Designing a minibinder against a restriction-modification specificity protein

The target is a bacterial protein containing a type I restriction-modification DNA specificity domain, the kind of domain that tells these enzymes which DNA sequence to recognize.

Target sequence: MTSPFVSLKSLSEIADLQTSKSLIKGLNDSLYTQYGNDVKTSFADLGTSYSGLSGKSIQDFGSGKPFITYLNVYSNNVINEKEFQFVAIKDDEKQNIVKYGDVLFTLSSETPEEVGIGSVYLGKEEVYLNSFCFGIHITKTKVAFPPYLSYYVASTPFRKFIYPYAQGSTRFNLCKANFEKASIILPSLENQKRIYSILKRIAYKIETEKNLLGLYNSQKLYMLCQMFI

The site is almost entirely helical and joins two distant parts of the chain. The stretch from Leu8 to Tyr35 offers a string of leucines interspersed with polar residues such as Asp16, Thr19 and Gln34. The stretch from Arg194 to Glu209 offers isoleucines flanked by charged side chains. The binder is a 78-residue minibinder that meets this surface with two helices.

Starting binder: MTKKQREKLRQVVPRVPAEVHGEMRILLKEVLKAQGAEEKFPARAEEQKKHFQGLEKKHLRIVDEVLDEVDAEEEAAQ

Here is the predicted structure of the unmutated complex.
Amino acid sequence: MTSPFVSLKSLSEIADLQTSKSLIKGLNDSLYTQYGNDVKTSFADLGTSYSGLSGKSIQDFGSGKPFITYLNVYSNNVINEKEFQFVAIKDDEKQNIVKYGDVLFTLSSETPEEVGIGSVYLGKEEVYLNSFCFGIHITKTKVAFPPYLSYYVASTPFRKFIYPYAQGSTRFNLCKANFEKASIILPSLENQKRIYSILKRIAYKIETEKNLLGLYNSQKLYMLCQMFI
Amino acid sequence: MTKKQREKLRQVVPRVPAEVHGEMRILLKEVLKAQGAEEKFPARAEEQKKHFQGLEKKHLRIVDEVLDEVDAEEEAAQ
Repeated sequence: MTSPFVSLKSLSEIADLQTSKSLIKGLNDSLYTQYGNDVKTSFADLGTSYSGLSGKSIQDFGSGKPFITYLNVYSNNVINEKEFQFVAIKDDEKQNIVKYGDVLFTLSSETPEEVGIGSVYLGKEEVYLNSFCFGIHITKTKVAFPPYLSYYVASTPFRKFIYPYAQGSTRFNLCKANFEKASIILPSLENQKRIYSILKRIAYKIETEKNLLGLYNSQKLYMLCQMFI
Repeated sequence: MTKKQREKLRQVVPRVPAEVHGEMRILLKEVLKAQGAEEKFPARAEEQKKHFQGLEKKHLRIVDEVLDEVDAEEEAAQ
């Protein structure tokens, strides 16, 4: 037994983490509601889609060139460049490459609510993509600002939009072609940049305050919650 | 950003949910009971409420600060 009592400060920090997640989500949805009525488009108009790695066997993984894993796309609104894994790619092998600003989506899930989970790659290095994901290289950069798209694809309006394109009964797959052609509405490019700036700065200030207090206590707080709550 | 838009964003800044507040009051009472300190419950519960209000004020301050920064930068760019 490490501690028989969870301190009021520890419980307050847990509440802060919960409200911080709710804050970014609420602001993102509200800003989309205020500004997301300007540009009618589709992902098919915005860019060119491509598949992840093809023709690879389990023996090809573990060394070689970096690739973005399924979990990286699933878990992060922006690809975490510290979480690449590696795959053998021959010099003359043709595989699609993920580039800065590409929007990546998961293709399948066991629940329809989790099909088409999106993430954006903002790294400078050209890397490969897991075979159970697909990417869209945004070419219309005067219409869509890729950093903002990381918030858009995580938004409640987007999740409601993509839901009908999840098809299946026990495993759900994204109807990719139909999804890409479907109409979406974005804020103006100027407002996309404005929304991104607001959300990123708020998230950064919250994270900075948590880093000063939280790194030393996060594992301890989690363990205490598991023991008593 | 307009005054109306800004006020709307302030309204989505979350309060600590009543459910969380209730759960923490229950836990606090059980711990004080186990320590033989039940008479301290009202003061400790009030401290807890003040902590949550402080978290809400922190989030409002951060939102307002960022909105001010963005507005100032856009005005200077004109």

Every structure and binding outcome here comes from computation, and none is a measurement. Each variant is built on the best design so far, called the parent sequence, and is compared with it. Mutations are always in the binder.

Variant 1. K58H changes a lysine in the binder's second helix that forms a salt bridge with the target's Asp16. Compared with the parent sequence, it is predicted to reduce affinity sharply. No reliable bound structure emerges, so there are no new contacts to read. Histidine is shorter than lysine and mostly uncharged at neutral pH, so it probably cannot replace the pairing with aspartate. Lys58 stays.

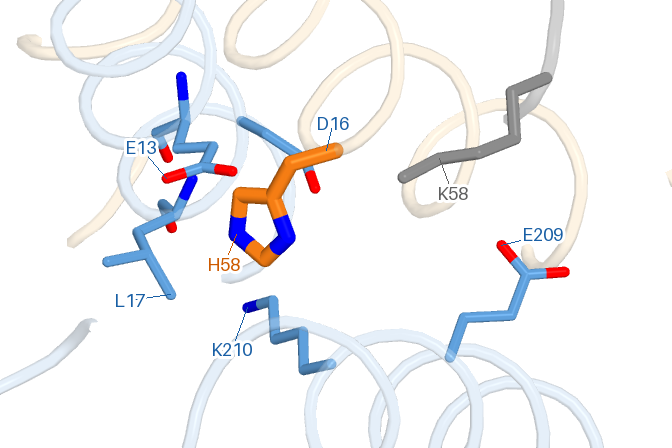
K58H near the target's Asp16 and Glu209, with the old side chain in gray, the new one in orange and target residues in blue. Here and below, any dashes link polar atoms that lie close in one sampled model; the text counts only contacts that most of the models share.

Variant 2. V66A shrinks a second-helix valine that sits against the target's Ile198, Arg201, Ile202 and Lys205. Honestly, this mutant looks like a big step backward in predicted binding, and its placement on the target becomes uncertain. Valine's branched side chain fits among the isoleucines and the greasy stems of the charged residues, and alanine likely leaves that space underfilled. The mutation is dropped.

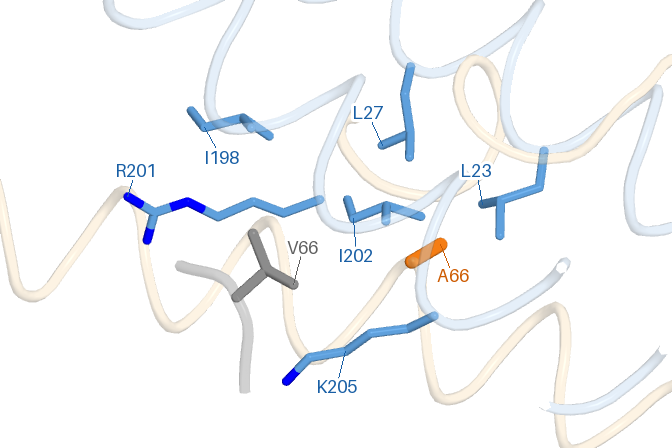
V66A with the target's Ile198, Arg201, Ile202 and Lys205.

Variant 3. F52V replaces a second-helix phenylalanine that only grazes the target's Ser12 and Ala15. Owing to this mutation, the modelled complex weakens greatly, and no convincing docked arrangement is found. Such light contacts hardly explain the loss. The ring may help hold the binder's own helices together, and valine is also less comfortable in a helix. Phe52 is retained.

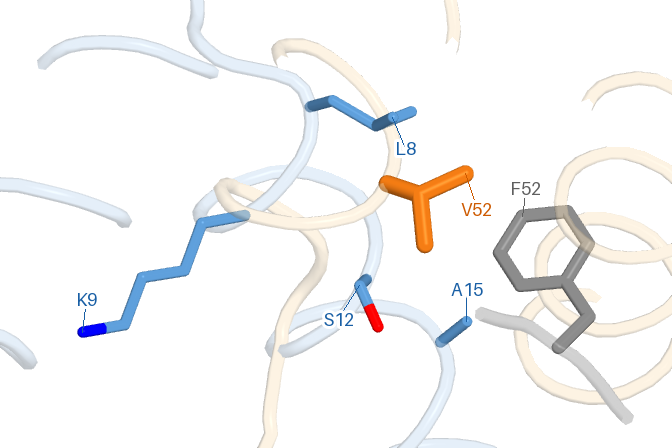
F52V beside the target's Leu8, Ser12 and Ala15.

Variant 4. M24Y puts an aromatic ring in the first helix, where methionine rests on the target's Leu8 and Leu11. If this mutation were made, binding would be expected to improve greatly. Tyr24 lies against the target's Gln18 and Thr19 and hydrogen bonds to Ser22, and the whole binder shifts. Its Arg44 now reaches the target's Leu8 and its His51 hydrogen bonds to Asp16, while its Val13 and Pro14 give up contacts around Thr19, Ser22 and Leu23. The gain may owe as much to this new seating as to the tyrosine itself. This variant becomes the parent sequence.

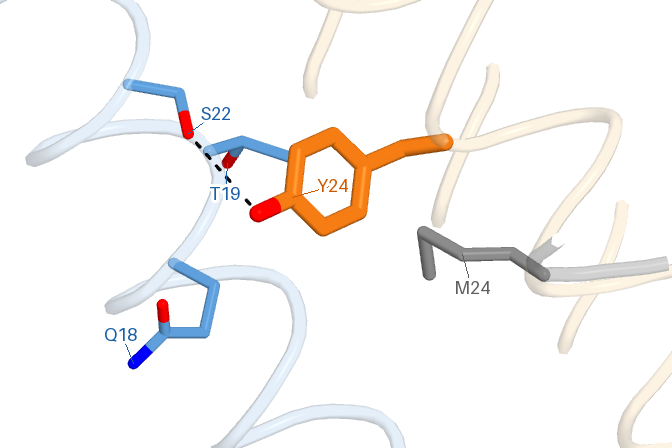
M24Y with the target's Gln18, Thr19 and Ser22.

Variant 5. K8L, Y24M and K40N arrive together. In the first helix, Lys8 leans on the target's Gln34, and Tyr24 makes the contacts just described. Lys40, in the second helix, has no lasting contact with the target. In this variant, the binder's predicted hold is stronger. Leu8 keeps the contact with Gln34, Asn40 stays clear of the target, and the restored Met24 settles on Leu11, Ile14 and Ala15, a nonpolar patch well suited to a flexible, oily side chain. No single mutation can take the credit, but tyrosine is evidently dispensable in this setting. All three are carried into the new parent sequence.

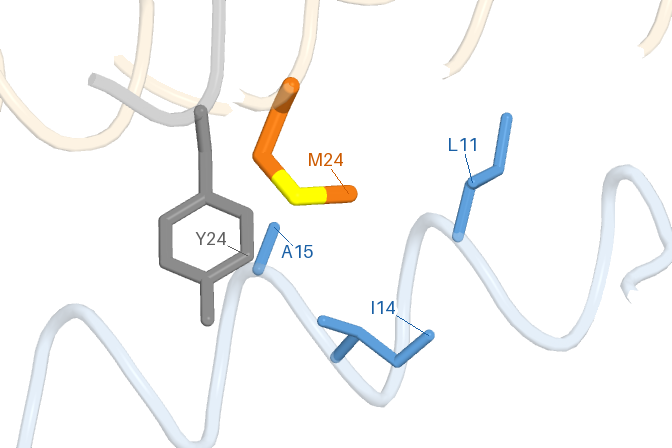
Y24M with the target's Leu11, Ile14 and Ala15.

Variant 6. K33A trims a first-helix lysine that makes no consistent contact with the target. The mutant should bind far less avidly than the parent sequence, according to the prediction. Ala33 makes no contact either, yet the binder moves. Its Gln5 loses the contact with the target's Gln34 and trades its hydrogen bond to Tyr35 for one involving backbone. Its Leu9 leaves the target's Leu27, while its Val13 and Val16 pick up Leu27 and Gly26, respectively. The effect seems indirect, and the contacts do not reveal its cause. Lys33 stays.

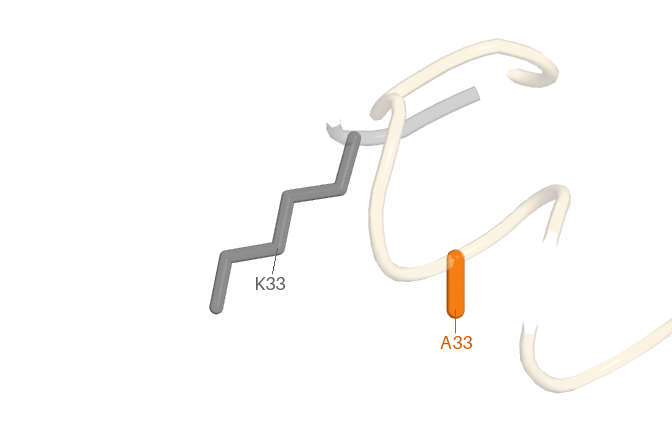
K33A, with no target residue close enough to be drawn.

Variant 7. H59Y enlarges a second-helix histidine nestled against the target's Thr19, Leu23 and Ile206, where the two stretches of the site meet. Relative to the parent sequence, it is predicted to cut affinity severely, leaving no trustworthy model of the complex. A plausible reading is that this junction has room for histidine's compact ring but not for the longer tyrosine. The parent sequence stands.

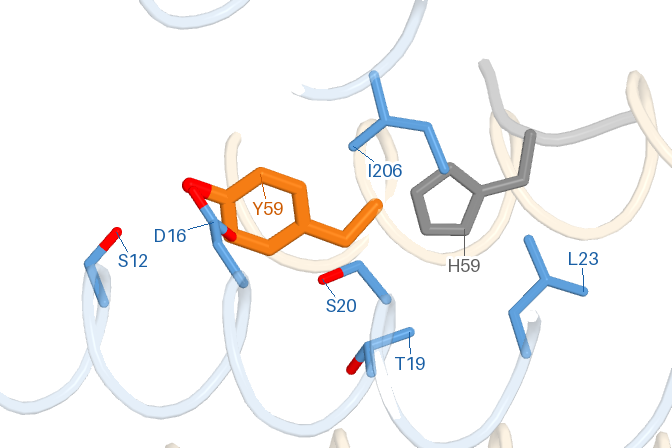
H59Y among the target's Thr19, Ser20, Leu23 and Ile206.

Variant 8. H51Q alters the second-helix histidine that hydrogen bonds to the target's Ser12 and Asp16. This mutant looks like a wash for predicted binding. Gln51 gives up Asp16 but rests against Ser12, hydrogen bonding to both its side chain and its backbone. Glutamine can donate and accept hydrogen bonds much as histidine does, which probably lets one polar arrangement substitute for another. With nothing gained, His51 remains.

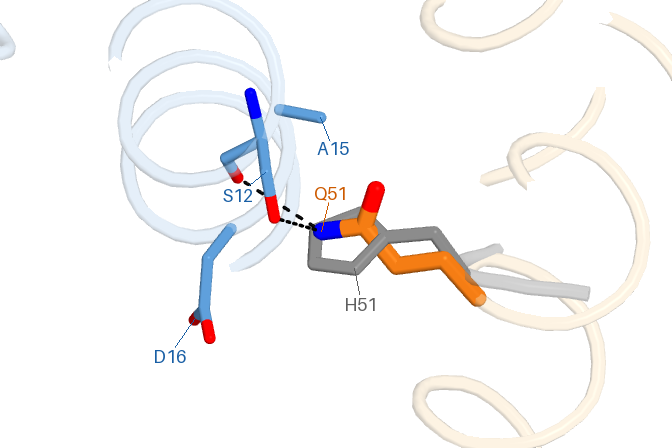
H51Q with the target's Ser12, Ala15 and Asp16.

Variant 9. E38P places proline at a second-helix glutamate that has no regular partner on the target. With this mutation, the computed complex stays about as stable as before. Pro38 is also out of contact. Proline usually disrupts helices, but this position seems to lie near the start of one, where it is more easily accommodated. The mutation is not kept.

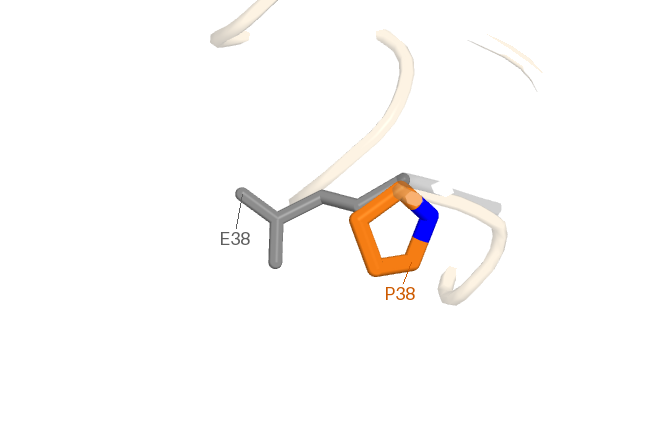
E38P, with no target residue near enough to show.

Variant 10. P17T removes a first-helix proline that does not steadily touch the target. If it were made, binding would probably be improved, the prediction suggests. Thr17 only brushes the target's Thr19. Nearby, the binder's Val20 takes over from its Val16 in packing against Thr19, and farther off its Glu74 loses some contact with the target's Arg194. Threonine's own contact seems too light to explain the gain, so releasing proline's backbone constraint may let the helix sit better. P17T joins the parent sequence.

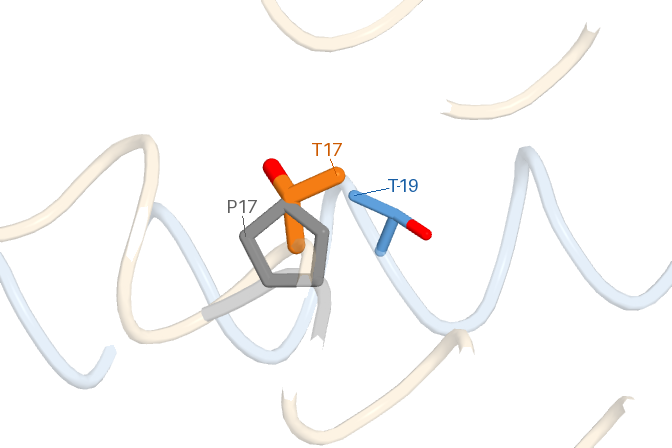
P17T beside the target's Thr19.

Variant 11. V13A, V66I and V70I resize three valines. Val13, in the first helix, skims the target's Leu23. In the second helix, Val66 sits against Ile198, Arg201, Ile202 and Lys205, while Val70 lightly touches Ser197, Ile198 and Arg201. The binder's modelled hold on the target is essentially unchanged. Ala13 still skims Leu23, Ile66 contacts only Arg201 and Ile202, and Ile70 presses more firmly on its neighbors. The binder's Val31 gains the target's Val6, but its Val20 leaves Thr19 and its Glu69 loses the salt bridges to Arg201 and Lys205. Gains and losses may simply cancel, and none of these mutations is adopted.

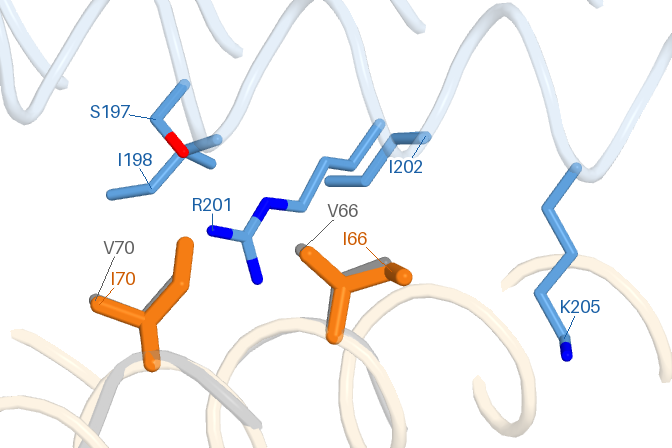
V66I and V70I with the target's Ser197, Ile198, Arg201, Ile202 and Lys205.

Variant 12. L8V shortens the first-helix leucine that lies against the target's Gln34. The mutant is expected to bind about as well as the parent sequence. Val8 still reaches Gln34, and the binder's Gln5 exchanges its hydrogen bond to Tyr35 for a backbone-mediated one to Gln34. Lysine, leucine and valine all make this contact at position 8, so it appears undemanding about shape. Leu8 stays in the binder.

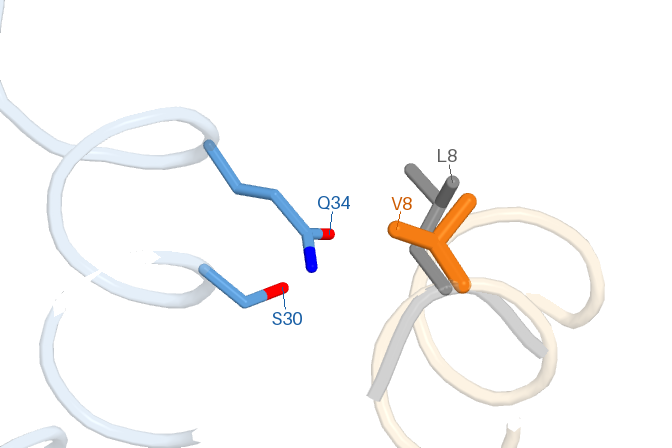
L8V near the target's Ser30 and Gln34.

Variant 13. L8F, V12F and M24Q all fall in the first helix. Leu8 touches the target's Gln34, Val12 lies over Gly26 and Leu27, and Met24 covers Leu11, Ile14 and Ala15. Together they are predicted to reduce affinity. Phe8 moves to Ser30, Phe12 adds Ser30 to its existing partners, and Gln24 keeps only Ala15. The binder's Gln5 loses Tyr35, and new contacts with the target's Gln18, Thr19 and Leu23 do not make up the difference. The rings may crowd this end of the helix, or glutamine may suit the nonpolar patch poorly, but the effects cannot be separated. The set is discarded.

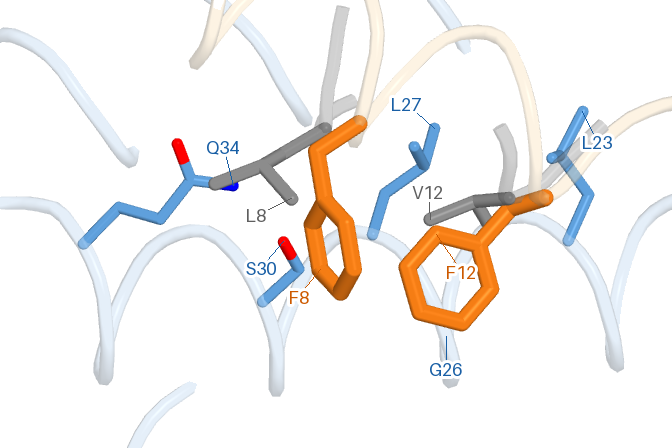
V12F and L8F with the target's Gly26, Leu27, Ser30 and Gln34.

Variant 14. L9Y, L28N and V66Y change three aliphatic residues. In the first helix, Leu9 meets the target's Leu27 and Leu31, and Leu28 meets Leu11. Val66 occupies its second-helix spot by Ile198, Arg201, Ile202 and Lys205. Frankly, the predicted binding takes a large step backward. Tyr9 keeps Leu31 and hydrogen bonds to Gln34 but leaves Leu27. Asn28 sets a polar amide against Leu11, and Tyr66 retains only the isoleucines. The binder's Lys58 gains contact with Glu209, while its Leu67 loses Ile198 and its Gln5 loses packing against Tyr35. Any of the three could be responsible, since each adds bulk or polarity to a greasy contact. None is carried forward.

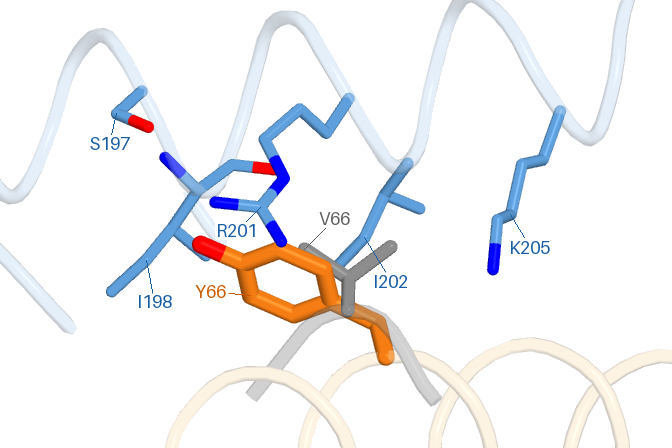
V66Y with the target's Ile198, Arg201, Ile202 and Lys205.

Variant 15. M1G, L55I and K58R come as a set. Met1, in the binder's opening loop, grazes the target's Leu31, Tyr35 and Ile198. In the second helix, Leu55 rests on Asp16 and Thr19, and Lys58 now only brushes Glu209. With these mutations, the modelled complex holds together much as before. Gly1 loses contact, Ile55 keeps leucine's partners, and Arg58 lightly touches both Asp16 and Glu209. The helix swaps preserve chemical character, which probably explains the tolerance: arginine, unlike histidine, keeps lysine's reach and charge. The parent sequence is unchanged.

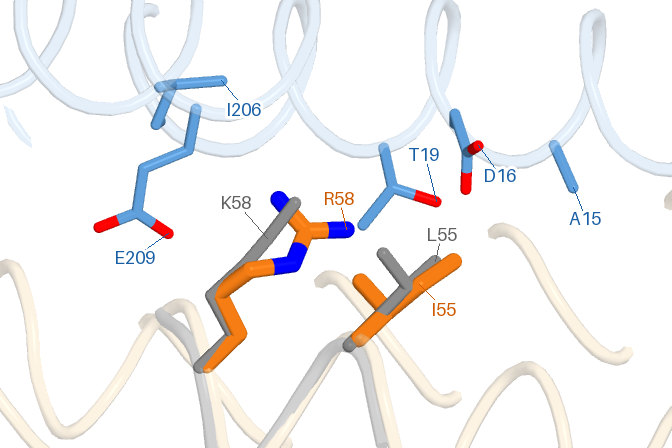
L55I and K58R with the target's Asp16, Thr19 and Glu209.

The best design overall is variant 10, which differs from the start by K8L, P17T and K40N. It is predicted to bind far better than the starting binder, and its interface is modelled with confidence.

Final binder: MTKKQRELLRQVVPRVTAEVHGEMRILLKEVLKAQGAEENFPARAEEQKKHFQGLEKKHLRIVDEVLDEVDAEEEAAQ

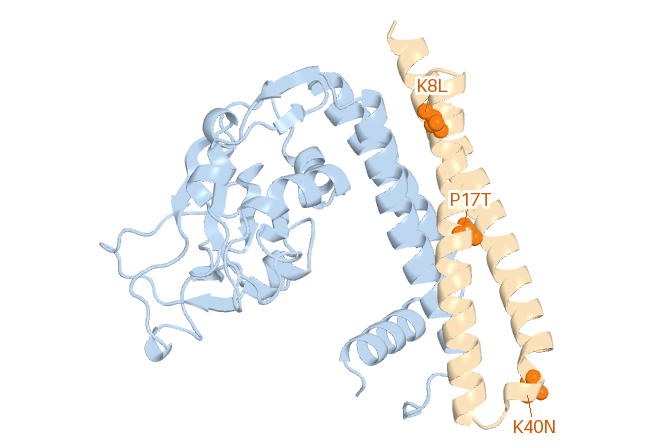
The final complex, with the target in pale blue, the binder in pale orange and the side chains that differ from the start as orange spheres.

So what does this target want? Along the first helix, the predictions favor moderately sized nonpolar side chains: Leu9 and Val12 over the target's Gly26, Leu27 and Leu31, Val16 and Val20 along Gln18 to Leu23, and Met24, Leu27, Leu28 and Val31 around the target's Leu11. The binder's Gln5 adds a hydrogen bond to Tyr35. Position 8 accepts leucine or valine, and threonine is preferred to proline at 17.

Along the second helix, they favor a hydrogen-bonding residue at 51, phenylalanine at 52, leucine or isoleucine at 55, a long positive side chain at 58 and histidine at 59. The binder's Ile62, Val66 and Leu67 cover the target's isoleucines, with a medium, branched side chain best supported at 66. Around them, its Glu65, Glu69, Glu73 and Glu74 pair with the target's Lys205, Arg201 and Arg194, and its Arg61 pairs with Glu209, although none of these charged positions is mutated here.

The predictions argue against shrinking Phe52 or Val66, putting histidine at 58 or tyrosine at 59, and replacing Lys33 with alanine, even though it lies off the interface. Less certainly, because these mutations come in groups, they also disfavor aromatic rings at 8, 9, 12 and 66 and polar amides at 24 and 28.